# A nanobody against an actinomycete dihydrofolate reductase

Target, dihydrofolate reductase from Actinomycetes: MRELTYYVATSLDGFIAAPDGTWSAFLDEGDHMDVLVDEFADSLPGHVQDALGIHSDATVFDTVIMGWTTYSAALDVGIVSPYPHLRQFVASRHRQTESPDVTVTADPVATVRELREEDGAGIWLAGGGALAGDLVDQIDRLVLKINPVVLGDGVRLFAGARYADRPFERTRLRAFDSGVVIAEYTRRAGVGS

Starting nanobody: QVQLQESGGGLVQAGGSLRLSCAASGSDIEHNRLGWYRQAPGKQRELVAAILYSGRTNYANSVKGRFTISRDNAANTVYLQMNSLKPEDTAVYYCNVLKWRGPFGLIDYWGQGTQVTVSS

The site combines an acidic stretch of the target (D28, E29, D34), a largely nonpolar surface (M33, V37, L44, V48, A51, L52) and a pocket lined by P45, H47, A73, A74, P82 and Y83. All three of the binder's CDR loops make contact. Numbering runs sequentially along each chain, without an antibody scheme.

Nothing here is measured in a laboratory: every structure and every effect is a computed prediction. Each mutant is made from the best design so far, called the template, and compared with it.

## The pocket and the nonpolar surface

F104W+L106M alters CDR3. The binder's F104 sits in the pocket, with a backbone hydrogen bond to target H47, while its L106 lies against target H47, V48 and A51. Versus the template, this mutant is predicted to bind worse, and it is set aside. W104 keeps most pocket contacts, trading target Y83 for V77, but M106 reaches only V48. The bulkier ring or the thinner packing at 106 could be responsible.

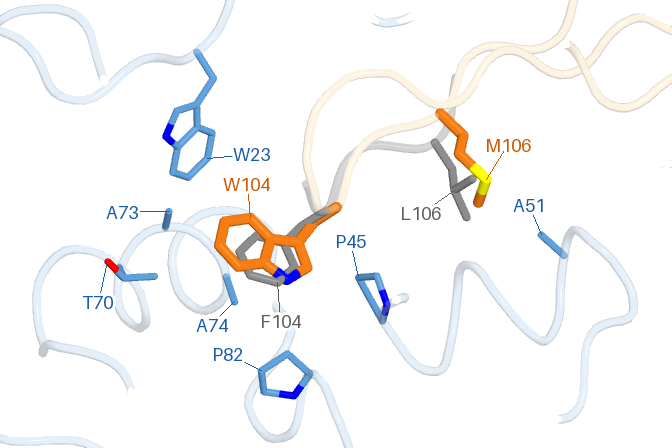
F104W+L106M near target P45, A51, A73, A74 and P82, with old side chains gray, new ones orange and target residues blue. These views use one predicted model apiece and draw its polar contacts as dashes; a bond that most other predictions lack is treated as absent in the text.

R33F+Y53W changes CDR1 and CDR2. The binder's R33 grazes target A51 and L52. Its Y53 rests on target V37, L52 and I54, with a backbone hydrogen bond to that leucine. For this variant, the predicted affinity improves, and it becomes the template. The pose shifts: F33 packs against target L52, while W53 spans target E29, M33, V37 and L52 and makes a backbone hydrogen bond to D34. The binder's E30 also no longer sits close to the like-charged target D34. Exchanging a charge for a ring and enlarging another ring plausibly suits this greasy surface, though the shares cannot be separated.

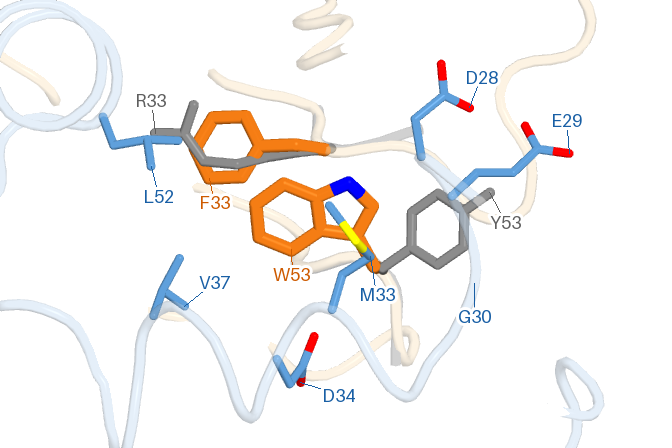
R33F+Y53W near target M33, D34, V37 and L52, with the old binder laid onto the new pose.

## The acidic rim

In S54A+L98I, the outgoing serine touches target D31 and hydrogen-bonds to D34 through both side chain and backbone. The outgoing leucine contacts target A51 and L52. The modelled grip on the target neither tightens nor loosens appreciably, so the template stays. A54 retains the backbone bond, and I98 touches what leucine did. The serine hydroxyl therefore seems dispensable, as does the salt bridge from binder R56 to target D34, which also disappears.

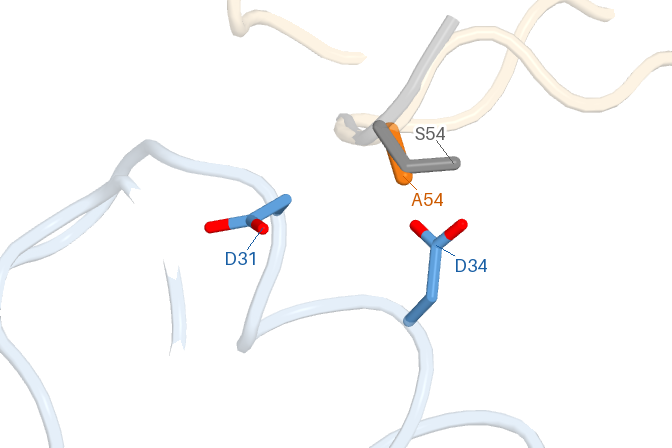
S54A beside target D31 and D34.

N32H+R56L replaces an asparagine that hydrogen-bonds to target E29 and an arginine that pairs with target D34 and D38. With these replacements, the complex seems more loosely bound in the model, and neither is kept. H32 only brushes E29, and L56 finds no lasting partner. Leucine cannot complement carboxylates, so losing the charge pairing altogether is a likely cost, alongside the lost hydrogen bond.

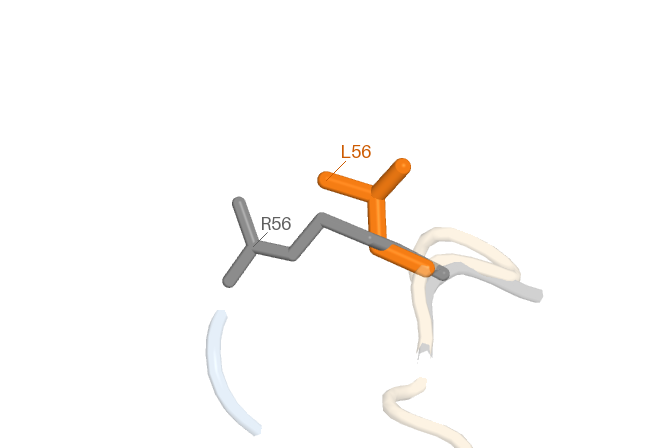
R56L, with the old binder laid onto the new pose and no target residue near enough to be drawn.

R56Y+R101N+F104L replaces the same arginine, another that pairs with target D28, and the phenylalanine in the pocket. Applied to the template, it yields a far looser predicted binder and is dropped. Y56 and N101 make no steady contact, and L104 touches only target A73 and A74. Lost charge pairs and an underfilled pocket probably add together.

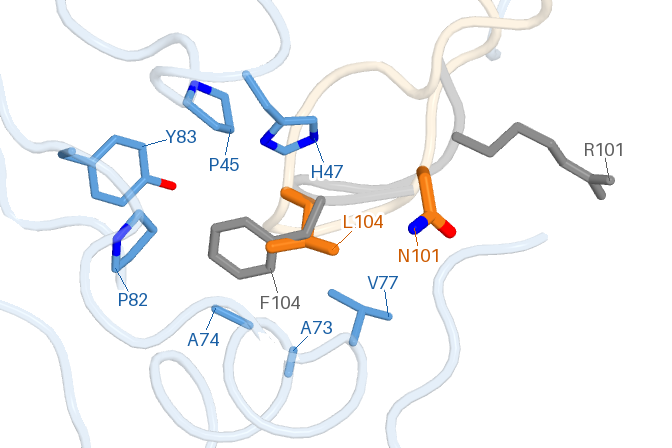
R101N+F104L, with target P45, H47, A73, A74, P82 and Y83.

## The patch around target L44 and V48

W100Y+D108E concerns a tryptophan lying on target M33, L36, L44 and V48, and an aspartate that skims target A51. In summary, the prediction is an improvement, and this mutant becomes the template. Y100 keeps L36, L44 and V48 and exchanges M33 for P45, while E108 has no steady contact. The smaller ring may sit more comfortably here, but the contacts do not clearly explain the gain, and neither replacement is tested alone.

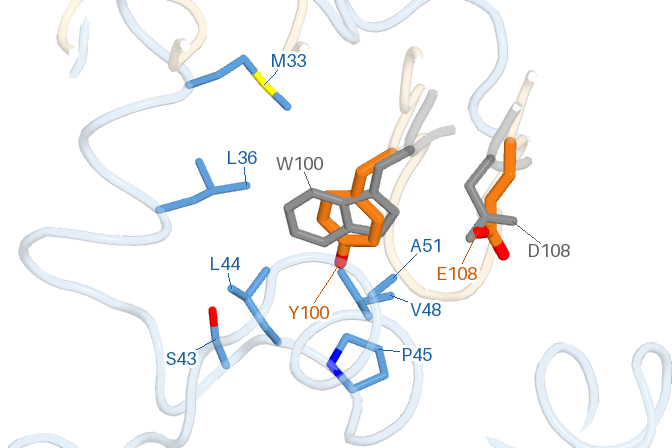
W100Y+D108E near target M33, L36, L44, P45, V48 and A51.

W53F+Y100I+R101H replaces that tyrosine, the tryptophan on target M33, V37 and L52, and the arginine contacting target S24 and D28. Versus the template, it is predicted to bind far worse and is discarded. F53 lies instead against target G30, D31 and D34, without the backbone bond. I100 touches only target M33, and H101 offers D28 a hydrogen bond in place of a salt bridge. The smaller side chains apparently fail to cover either nonpolar patch.

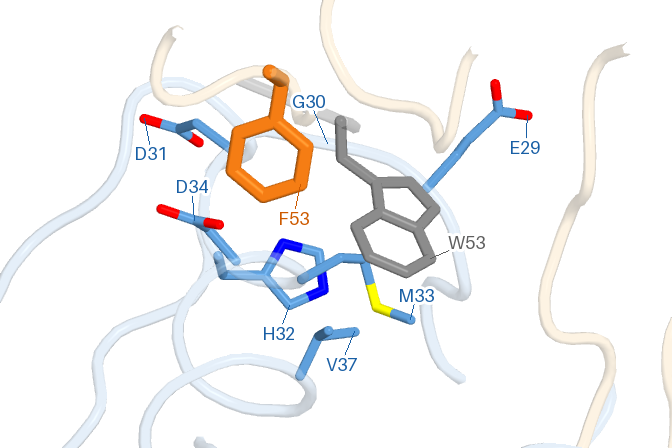
W53F among target G30, D31, M33, D34 and V37.

L52F+Y100S+R101K revisits binder Y100 and R101, and also changes binder L52, which rests against target D34. For this variant, the computed affinity declines, leaving the template in place. F52 barely reaches target D34 and V37, S100 leaves the nonpolar patch uncovered, and K101 has no stable partner. Lysine preserves the charge but not the salt bridge, suggesting that arginine's reach and broad guanidinium group matter.

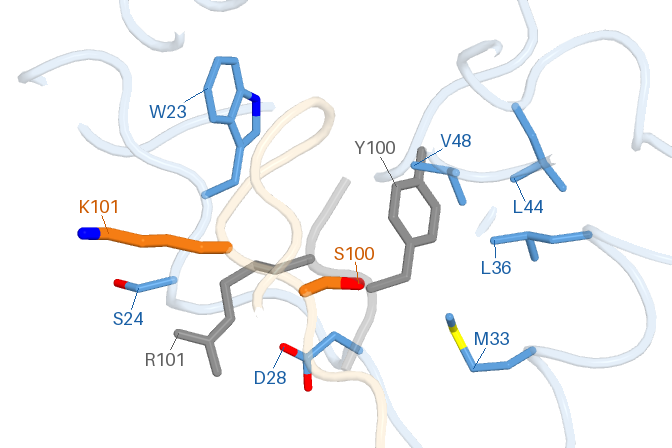
Y100S+R101K near target S24, D28, L36, L44 and V48.

## The stretch from target D28 to D34

H31R+S54F replaces a histidine whose backbone bonds to that of target G30, and the serine beside target D31 and D34. The predicted grip loosens greatly, and the mutant is not retained. R31 lies against target E29, without the G30 bond. F54 contacts G30 and D31 but forms no hydrogen bond to D34. A ring is probably too large for this close approach to the target.

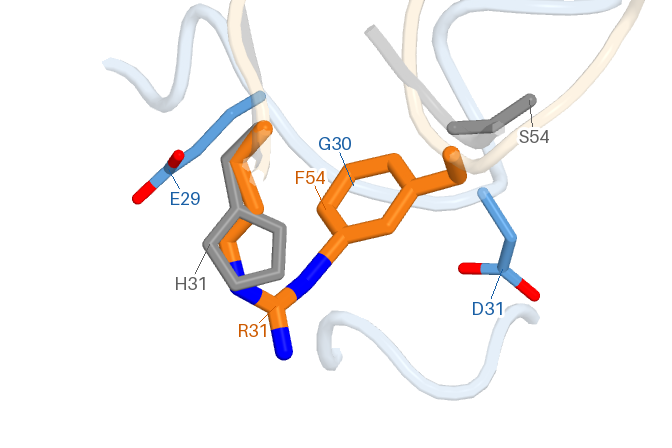
H31R+S54F near target E29, G30 and D31, with the old binder laid onto the new pose.

S54G+K99D changes the same serine and a lysine salt-bridged to target E29. With this pair, the modelled complex seems much more loosely bound, so the template stands. G54 keeps the backbone bond to target D34 but loses D31, and D99 makes no lasting contact. Because the serine hydroxyl appeared dispensable, the likelier cause is a negative charge placed near target D28 and E29. Glycine's flexibility may also contribute.

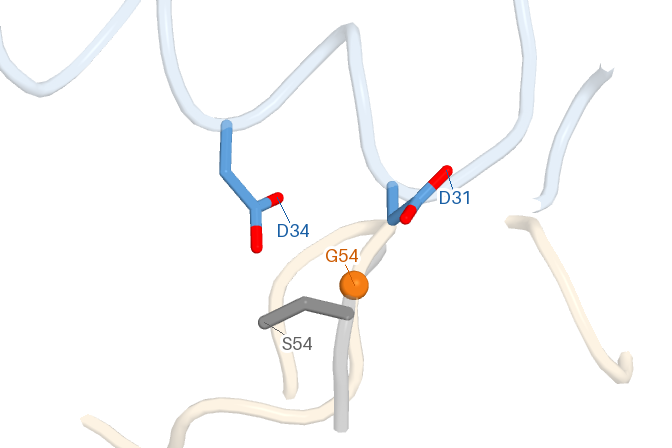
S54G beside target D31 and D34.

N32S+S54Y pairs another replacement of that serine with one of binder N32, which now only grazes target D28 and E29. It yields a far looser binder by prediction and is not carried forward. S32 has no steady contact. Y54, like phenylalanine, lies on target G30 and D31 without bonding to D34, and the neighbouring W53 loses its own bond to D34. This strengthens the inference that position 54 lacks room for a ring.

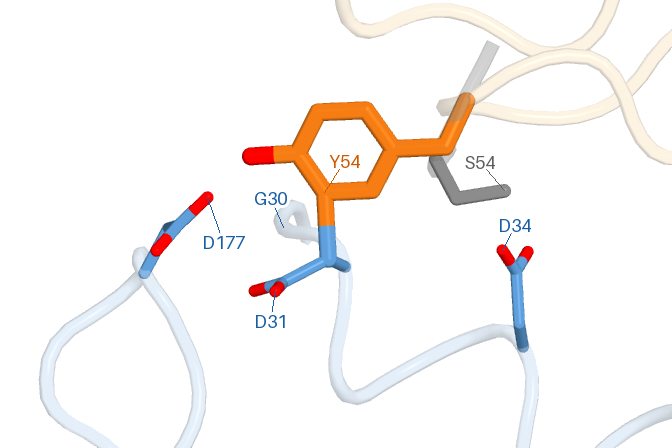
S54Y with target G30, D31 and D34.

E30H+Y100G replaces a glutamate at the fringe of target E29 and the tyrosine on target L36, L44, P45 and V48. The computed verdict is a setback, and the template is unchanged. H30 has no regular partner, G100 merely brushes target D28, and binder R101 loses its salt bridge. As with isoleucine and serine, the patch goes uncovered, which suggests that it needs a broad ring.

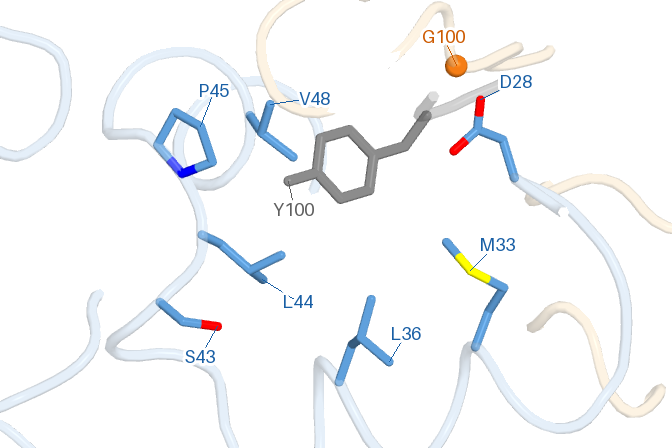
Y100G near target D28, L36, L44, P45 and V48.

E30R+W53Y changes the same glutamate and restores the starting residue in place of the tryptophan on target M33, V37 and L52. Versus the template, it is predicted to bind far worse and is set aside. R30 finds no partner despite the nearby acids. Y53 touches only target G30, and neighbouring binder residues lose their contacts with G30, D31 and D34. Together with the phenylalanine mutant, this suggests that the template's pose depends on tryptophan's larger ring system.

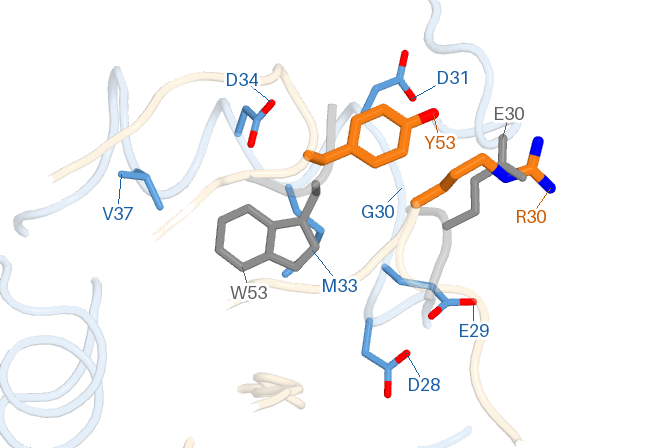
E30R+W53Y near target E29, G30, M33, D34 and V37.

## The helix end at target A51 and L52

H31G+L98Y replaces the histidine backbone-bonded to target G30 and the leucine on target A51 and L52. For this variant, the predicted affinity declines, and it is not kept. Both positions retain their contacts, although binder L106 loses target H47. Crowding by tyrosine or extra flexibility from glycine is possible, but the contacts say little about the cause.

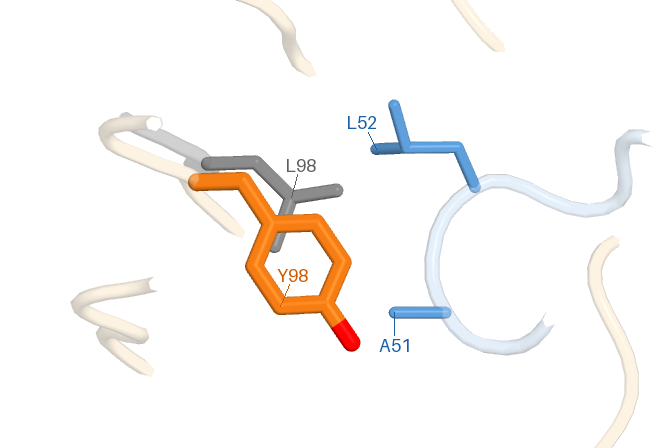
L98Y against target A51 and L52.

N58R+L98V+G102P changes that leucine, an asparagine with no steady contact, and a glycine that skims target W23. The modelled grip tightens, and this mutant becomes the template. R58 lightly touches target V37 and I54, V98 keeps target L52, and P102 packs against target M33. Binder F104 regains packing on target H47, while binder L106 and E108 meet target A51. Proline may stiffen CDR3 and valine may let it settle closer, but no replacement can be credited alone.

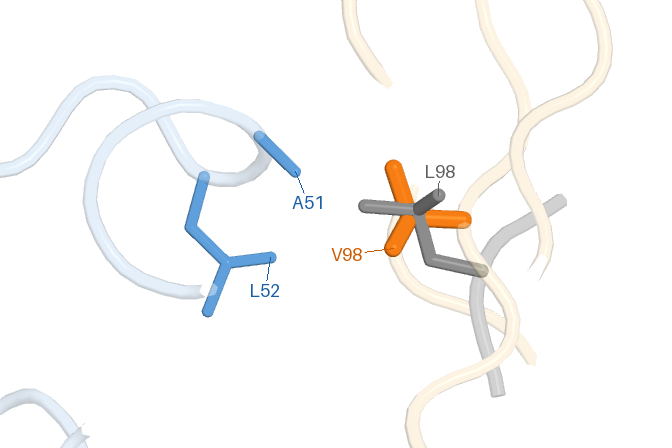
L98V beside target A51 and L52.

## What the target wants

The best design overall carries R33F+Y53W+N58R+L98V+W100Y+G102P+D108E. It is predicted to bind far better than the starting nanobody, with a confidently modelled interface.

Its sequence: QVQLQESGGGLVQAGGSLRLSCAASGSDIEHNFLGWYRQAPGKQRELVAAILWSGRTRYANSVKGRFTISRDNAANTVYLQMNSLKPEDTAVYYCNVVKYRPPFGLIEYWGQGTQVTVSS

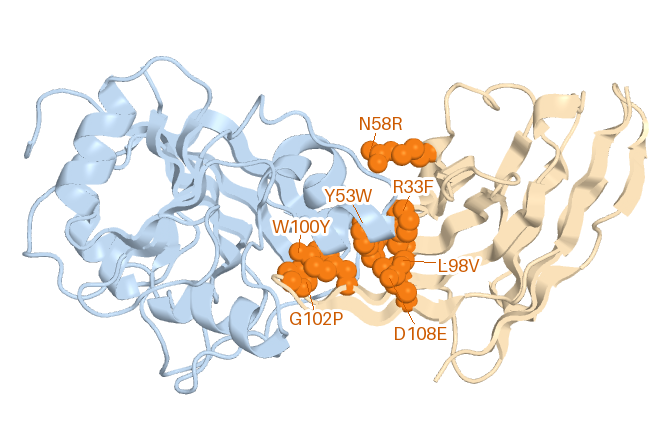
The whole final complex, with the target pale blue, the binder pale orange and side chains that differ from the start as orange spheres.

The predictions favor aromatic residues matched to their patches: binder W53 over target M33, V37 and L52, binder Y100 on target L44 and V48, and binder F104 in the pocket. Binder F33 and P102 add nonpolar packing, although each arrives with other replacements. Along the acidic rim, the predictions favor positive charges: binder R56 toward target D34 and D38, and binder K99 and R101 toward target D28 and E29. Binder position 54 suits serine or alanine, which preserve the backbone bond to target D34, and position 98 suits a branched aliphatic side chain.

With the caution that every mutant combines replacements, the predictions argue against rings at binder positions 54 and 98, smaller rings at 53, nonaromatic residues at 100, and either tryptophan or leucine at 104. They also disfavor removing the arginines at 56 and 101 or placing an acid at 99.